The target was a PilZ domain-containing protein from the Parcubacteria group, and the sequence used may cover just one of its domains. Its site combined an arginine-rich stretch near the N-terminus with a neighboring surface of strands and loops. The binder was a nanobody of 118 residues.

Target sequence: MNHGDERRKSYRANCNLNVGVSGDGKEVRAESLDISETGFKLRSHRRFVPDTRYELSFTLSPEVANIDCVATVAWINKIDDPDIFLTGFTFSEMSQENLLKIRQFIEEKGNSQDDI

Starting nanobody: QVQLVESGGGLVQAGGSLRLSCVVSGSVFSDDNMGWYRQAPGKQRELVAAIFGGDITDYVDSVKGRFTISKDNAKKTVYLQMNSLKPEDTADYFCNLRFVGSFGDRVWGQGTQVTVSS

This is the structural model for those sequences.
């Protein structure tokens, strides 16, 4: 995985969040590897569908209320055998309140892990 | 900056074959997602075939078994081999690139017309 890629437009924090992904009557648990104000990268054993919207649910820390939002699949990468996928999600519907929670989380992680 | 240039479209009889090419200029990674979309007049653009990181391919059902997407990383080129063409395949075909590690950034080509006569 490349870091310092100028094609990335958002600051992001490395993390390890448990994310519920819901769509088409199915629910999948996935692991977030990073987060930014515009999206995040999830690791899962199931492949998500390109260009498709999913409902996401996750908690940034035990002291922060759960975040519910809608995100769209931006890209997919198969990275291991058995099938393990990385999926880039773009937040499509994110409340201003929840965006501020994410921004604060990123700022707090930046104090302990600078990735700029 | 990244640009995509498609070529290889044209007029072909039903049952015939065409090979589309998409040359990428600029900085790209081998894991960037590449795909072909098509748009017939008055219709929405639809995914035809994609090649994702880890060389996973996906196809719309109507072209499975007839079309093959492939890439040549050294030439920065993505191909769509189209066999057993049908009049319903008539459309403008567009190459698309999705930057792995981004959150939604995409690049589109200008398109190449494919016309399949019955």
């Amino acid at each position: 995985m490349n870091h310092g890629d100028e094609r990335r437009k958002s600051y992001r924090a490395n993390c390890n969040l448990n994310v519920g992904v819901s769509g088409d009557g199915k629910e999948v648990r996935a692991e977030s590897l990073d987060i930014s104000e515009t999206g995040f990268k999830l690791r899962s054993h199931r492949r998500f569908v390109p260009d498709t919207r999913y409902e996401l649910s996750f908690t940034l820390s035990p002291e922060v209320a759960n975040i519910d939002c809608v995100a769209t699949v931006a890209w997919i990468n198969k990275i291991d055998d058995p099938d393990i996928f990385l999926t880039g999600f773009t937040f499509s519907e994110m409340s201003q309140e929840n965006l501020l929670k994410i921004r604060q989380f990123i700022e707090e992680k930046g104090n302990s892990q600078d990735d700029i | 900056q990244v640009q995509l240039v498609e070529s290889g479209g044209g007029l072909v009889q039903a049952g015939g074959s065409l090979r589309l090419s998409c040359v990428v200029s600029g900085s790209v990674f081998s894991d960037d997602n590449m795909g072909w979309y098509r748009q017939a007049p008055g219709k929405q653009r639809e995914l035809v075939a994609a090649i994702f990181g880890g060389d996973i391919t996906d196809y719309v059902d109507s072209v499975k078994g007839r079309f093959t997407i492939s890439k040549d990383n050294a030439k920065k080129t993505v191909y769509l081999q189209m066999n057993s063409l049908k009049p319903e395949d008539t459309a403008d075909y567009f190459c698309n690139l999705r930057f792995v590690g981004s959150f939604g950034d995409r690049v589109w080509g200008q398109g190449t017309q494919v016309t399949v006569s019955s």

All structures and binding effects described here were inferred by computation, not observed. Residues are numbered sequentially along each chain, not by an antibody scheme.

At the start, the nanobody's CDR1 lay against target R7, CDR2 ran beside target I76 to K78, and CDR3 reached target R12, D51, W75 and T90. Each mutant was built from the incumbent, the best design so far, and compared with it. Swaps always refer to the nanobody.

The first mutant, F99Y+G101I, was expected to hurt binding. In CDR3, F99 had rested on target R7, and the backbone of G101 had hydrogen-bonded to target R12. A branched isoleucine may have crowded the loop, but the mutant could not be placed reliably, and neither swap could be singled out.

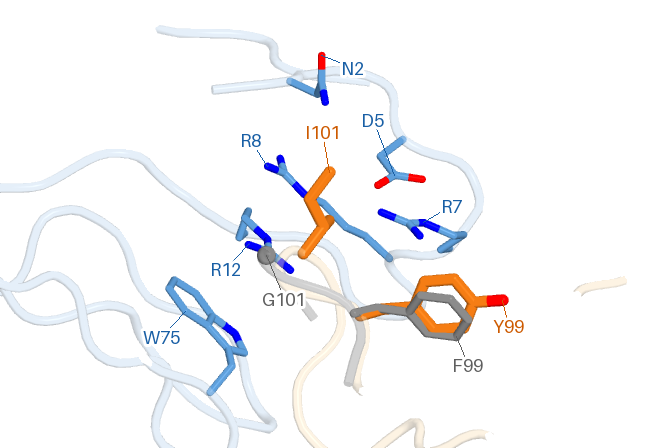
G101I and F99Y overlaid on the earlier pose near target R7, R12 and W75, with old side chains gray, new ones orange and target residues blue. Only one of the repeated predictions is pictured each time, with dashes for its possible hydrogen bonds; the text counts only contacts that most of the models share.

F29S+R98F+G101D was also expected to hurt. F29 in CDR1 had leaned on target D5 and R7, while R98 in CDR3 had formed a salt bridge with target D51 and a hydrogen bond to the backbone of target A74. Phenylalanine can supply neither bond, a plausible cost, although the new pose was too uncertain to apportion blame.

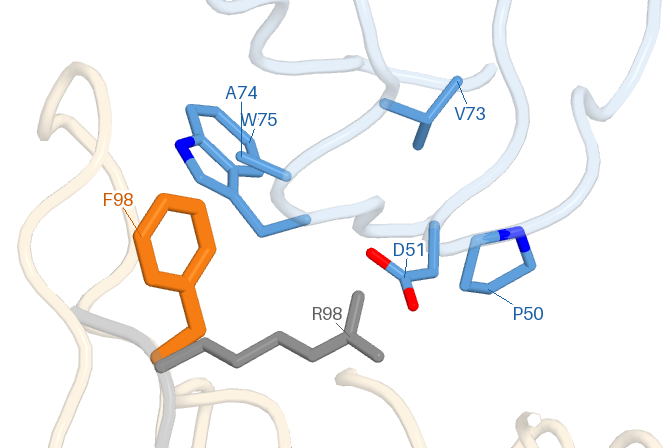
R98F beside target D51, A74 and W75.

F103D was expected to help greatly, and it became the incumbent. The phenylalanine in CDR3 had packed against target R12, S36, T38, G39 and F40. Aspartate instead formed a salt bridge with target R12, lay against target R8 and hydrogen-bonded to the backbone of target K9, while keeping the backbone bond to target T90. A negative charge apparently suited this basic stretch better than a ring did, even though binder G53 and G54 lost their backbone bonds to the target.

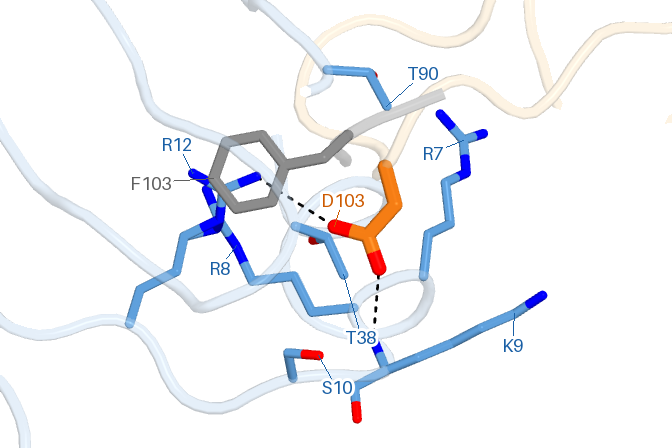
F103D among target R8, K9, R12 and T90.

With G53A+G101S+D103L, the expected effect was to hurt badly. The glycines had only grazed the target, whereas leucine removed the charge that D103 had paired with target R12. That was a likely cause, but the swaps came together and yielded no dependable pose.

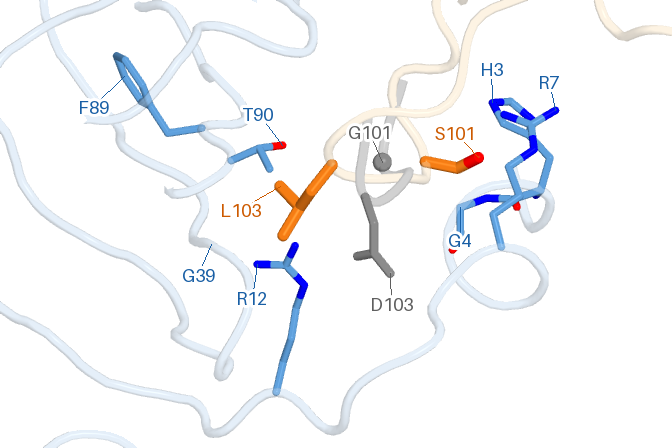
D103L and G101S overlaid on the earlier pose near target R7, R12 and T90.

F52L+G101D was expected to help and took over as the incumbent. In CDR2, leucine kept the packing on target P50 and I76 but let go of target R47. D101, replacing a glycine that had made little contact, formed a salt bridge with target K41, packed on target H3 and W75, and hydrogen-bonded to the H3 backbone. Binder G53 also regained its backbone bonds to target I76 and K78. The credit was shared, but G101D had earlier appeared in a losing mutant, a reminder that a combination says little about any one member.

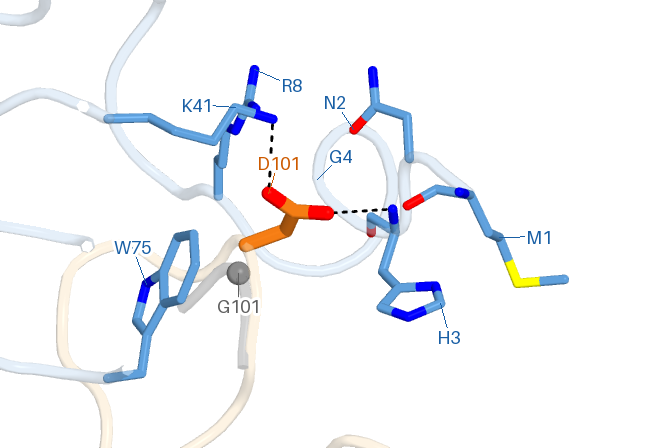
G101D with target H3, R8, K41 and W75.

D58W, in CDR2, was expected to help as well and was carried forward. It traded a salt bridge with target R47 for packing on target V49 and P50. Covering those nonpolar side chains with a broad ring was probably worth more than an ion pair that had to compete with water.

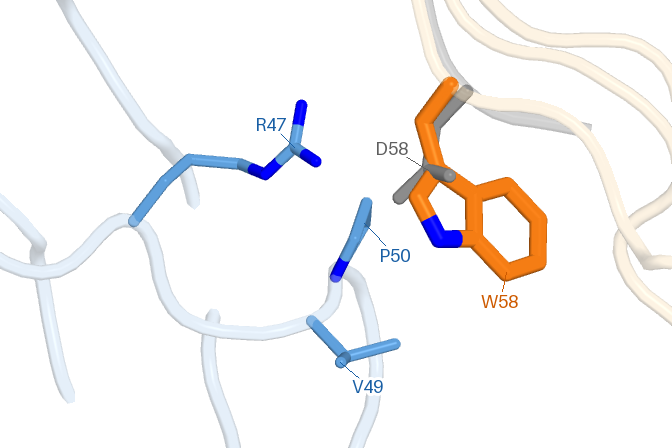
D58W next to target R47, V49 and P50.

On its own, F99Y was expected to make little difference, and the incumbent stayed. Either ring lay against target R7, and the added hydroxyl found no evident partner, while binder D31 lost a hydrogen bond to target N77. In hindsight this cast suspicion on G101I in the first mutant, though the background had since changed.

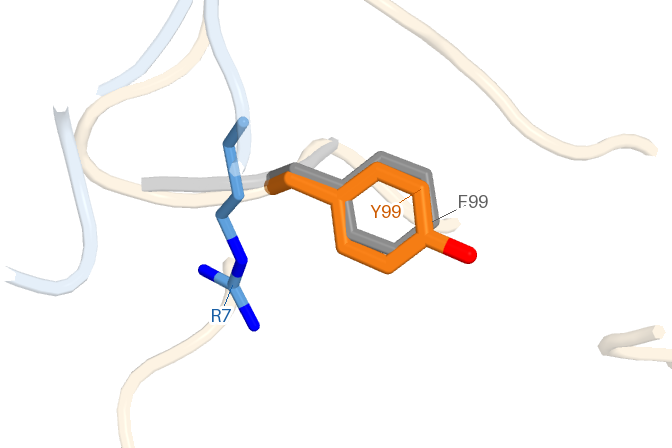
F99Y against target R7.

I56V+F99G+D103N was expected to hurt severely. The swaps shortened a CDR2 side chain that had touched target R47, K78 and F85, removed the ring from target R7, and neutralized the partner of target R12. Asparagine has nearly the shape of aspartate but cannot form a salt bridge. With no trustworthy pose, any of these losses could have mattered.

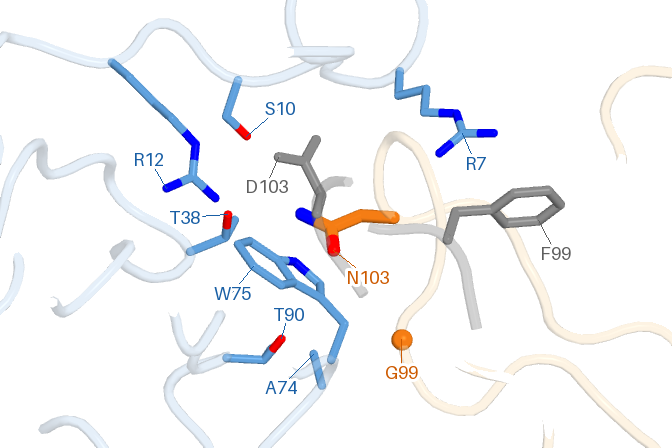
D103N and F99G overlaid on the earlier pose near target R7, S10 and R12.

For G53F+D103E+R106G, binding was again expected to be badly hurt. Glutamate kept the charge at position 103 but held it farther out, possibly too far to bond with the backbone of target K9 and S10 as aspartate had. The mutant also put a bulky ring where G53 had met the target backbone and removed the salt bridge from R106 in CDR3 to target D51. Its placement remained unresolved, so glutamate could not be judged separately.

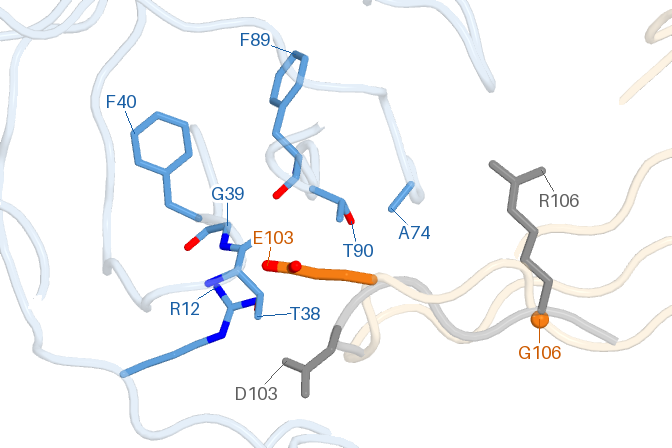
D103E and R106G overlaid on the earlier pose near target R12, A74 and T90.

G54D+D103Q+R106H was expected to hurt by a wide margin. The backbone of G54 had bonded to target N77, and D103 and R106 had formed salt bridges with target R12 and D51. Glutamine is neutral and histidine mostly so, which probably weakened both pairings, though no reliable structure emerged to show it.

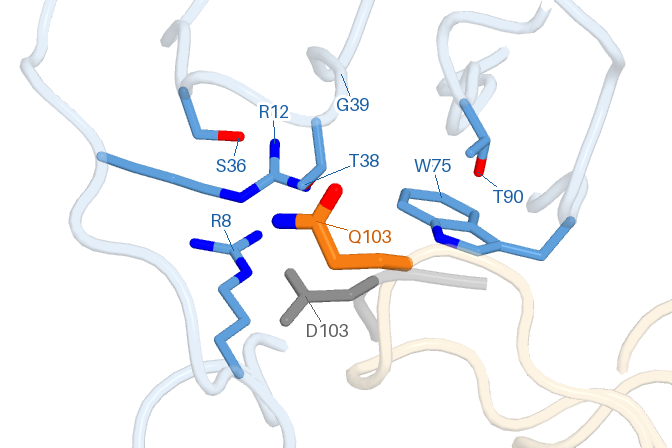
D103Q overlaid on the earlier pose near target R8, R12 and T90.

The single CDR1 swap D32Y was expected to hurt. Aspartate had formed a salt bridge with target R7, whereas tyrosine made no lasting contact. Binder F29 and F99 lost their packing on that arginine too, and binder D31 lost its bond to target N77. D32 may therefore have held target R7 where the rings could reach it.

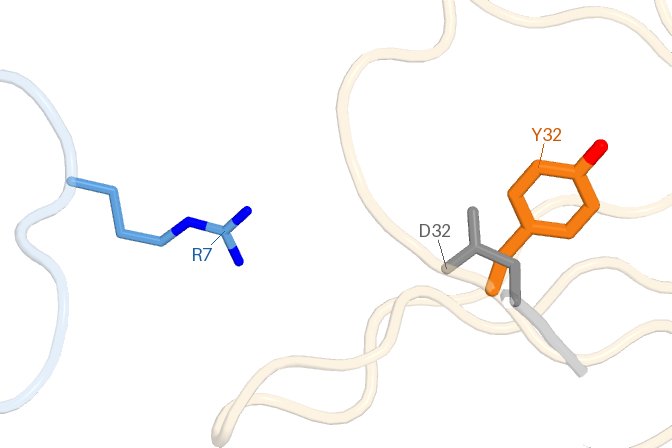
D32Y near target R7.

D31L+D32N+G53Q was expected to hurt heavily. It took away the group with which D31 had bonded to target N77, removed the charge facing target R7, and added a side chain where G53 had lain close to target I76 and K78. The loss agreed with a need for an acid at position 32, but an uncertain pose and simultaneous swaps left that unproven.

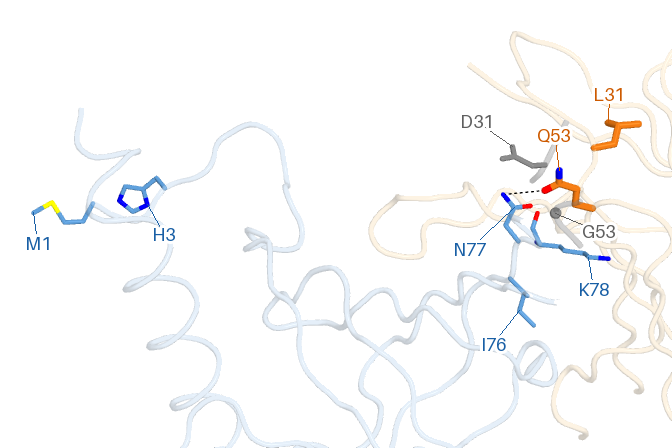
G53Q and D31L near target I76, N77 and K78.

F29S+N33V, both in CDR1, was expected to hurt a great deal. Serine lost the packing that F29 had made on target H3 and R7. Valine still touched target W75 but, lacking an amide, could not keep the hydrogen bond from N33 to the backbone of target I76. The salt bridge between binder D32 and target R7 disappeared too, suggesting that the loop's hold had loosened more widely.

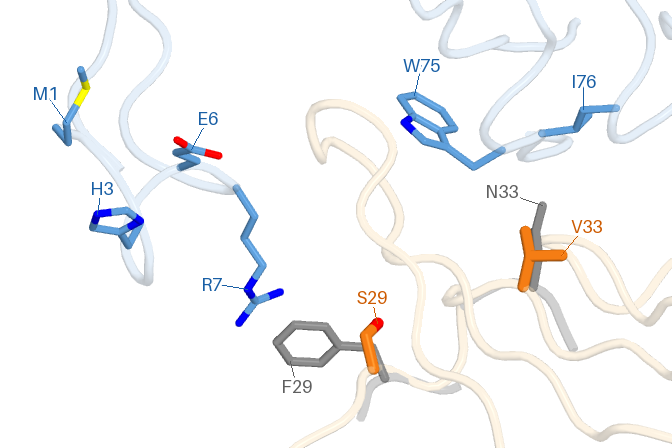
N33V and F29S with target H3, R7, W75 and I76.

F29N+F99Y+S102G was expected to help, and it replaced the incumbent. N29 and Y99 both packed on target R7, so position 29 evidently did not require a ring. In CDR3, G102 kept the backbone bond to target W75 and added one to target R12, while binder D31 and D103 lost their bonds to target N77 and T90, respectively. Glycine may have let the loop settle more comfortably. Since F99Y had been neutral alone, the other swaps were the likelier contributors, but neither was isolated.

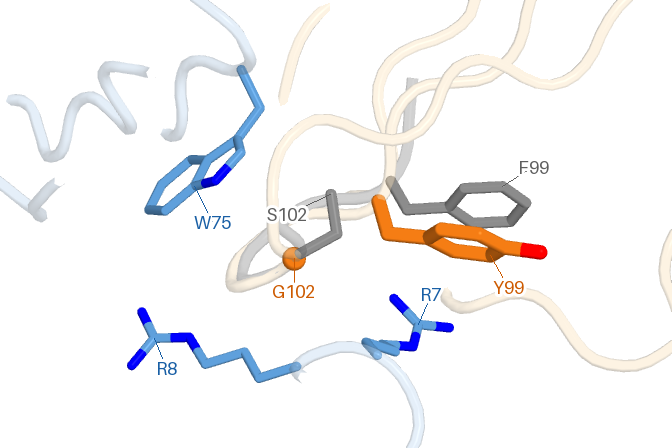
S102G and F99Y beside target R7, R8 and W75.

G53S+W58Y+D101G was expected to hurt. Tyrosine still covered target V49 and P50, and S53 bonded to target N77 and K78 but gave up the backbone pairing with target I76. Glycine at 101 made only glancing contact, forfeiting the salt bridges that D101 had by then formed with target R8 and K41. That was the most conspicuous loss, although the CDR2 swaps may have added to it.

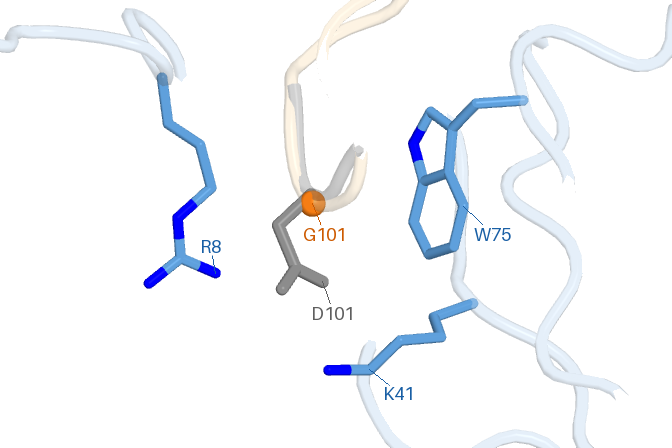
D101G near target R8, K41 and W75.

N29D+R98T+G102N was likewise expected to hurt. Despite its charge, D29 made no persistent contact where asparagine had touched target R7. T98 lay against target W75 without the salt bridge to target D51, and N102 lost the backbone bonds to target R12 and W75. Each swap gave something up, so the cost could have been spread among them.

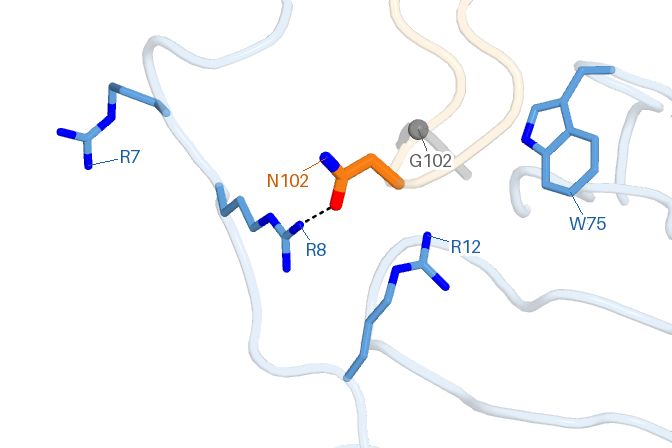
G102N with target R7, R8, R12 and W75.

D31Y was expected to leave binding about the same and was not kept. Aspartate had rested on target N77, which tyrosine only brushed, and binder G54 lost its bond to the same residue. Position 31 seemed to contribute little, consistent with its hydrogen bond having been lost earlier in a mutant that improved.

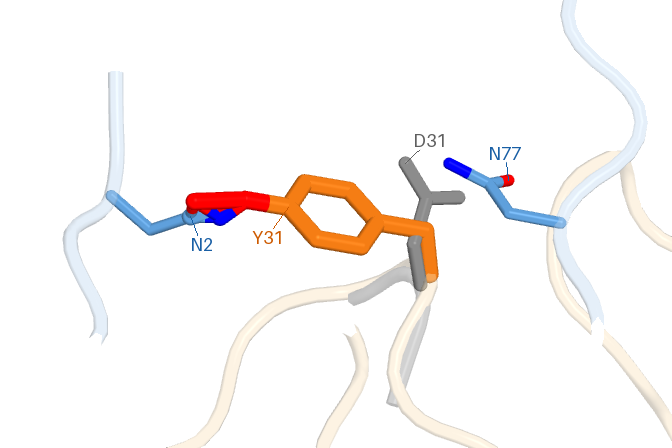
D31Y near target N2 and N77.

Taken alone, R98T was expected to hurt. Threonine packed on target A74 and W75 but lost both the salt bridge with target D51 and the hydrogen bond to the target A74 backbone. Contacts gained elsewhere, including a salt bridge from binder D55 to target K78, did not compensate, and binder G53 and G54 each lost backbone bonding. Arginine's reach and charge appeared to matter here, in line with the other mutants that had replaced it.

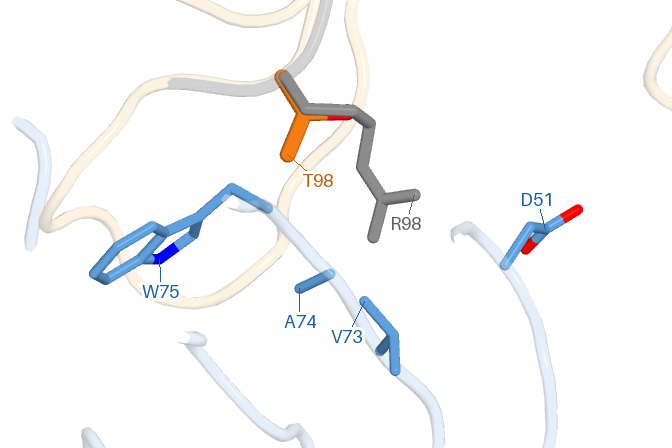
R98T beside target D51, A74 and W75.

G102E was expected to hurt. Glutamate kept the backbone bond to target W75, lost the one to target R12 and formed no salt bridge, while binder V100 slipped off target N77. Together with the G102N mutant, this suggested that the loop accommodated larger side chains poorly here, even an acid close to arginines.

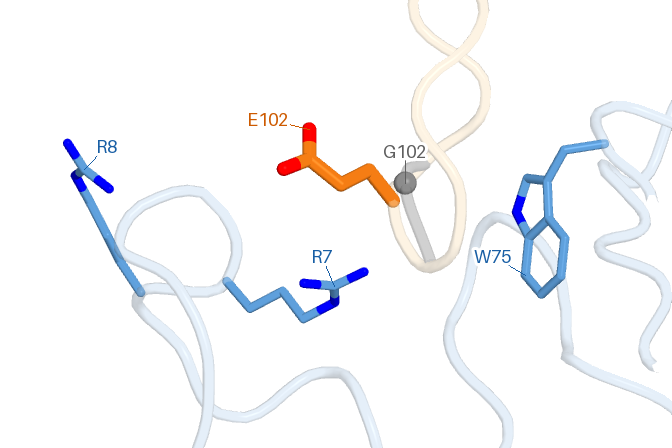
G102E near target R7, R8 and W75.

The best design overall was thus the incumbent carrying F29N+F52L+D58W+F99Y+G101D+S102G+F103D. It had a confidently modelled interface and was expected to bind far better than the starting nanobody.

Final nanobody: QVQLVESGGGLVQAGGSLRLSCVVSGSVNSDDNMGWYRQAPGKQRELVAAILGGDITWYVDSVKGRFTISKDNAKKTVYLQMNSLKPEDTADYFCNLRYVDGDGDRVWGQGTQVTVSS

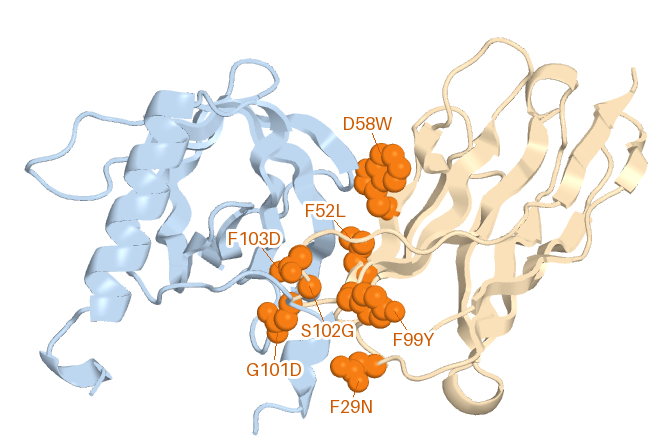
The whole final complex, with the target pale blue, the nanobody pale orange and side chains that differ from the start as orange spheres.

Against this target, the predictions favored acids placed at particular points along the basic surface: binder D103 against target R12, D32 against target R7 and, with less direct evidence, D101 between target R8 and K41. Target D51 called for the opposite charge, supplied by binder R98 and R106, with the clearer case for R98. The nonpolar patch at target V49 and P50 favored an aromatic residue at binder position 58, with L52 alongside. Either phenylalanine or tyrosine served at position 99 against target R7. The best models also kept binder N33 bonded to the target I76 backbone, and glycines at 53, 54 and 102, where the binder's own backbone made the contacts.

The predictions argued against removing the charges at positions 32, 98 and 103, and against adding bulk at those glycines, although only position 102 among them was tested alone. They did not reward negative charge everywhere: the acids they favored were those that reached a partner without disturbing the loop that carried them.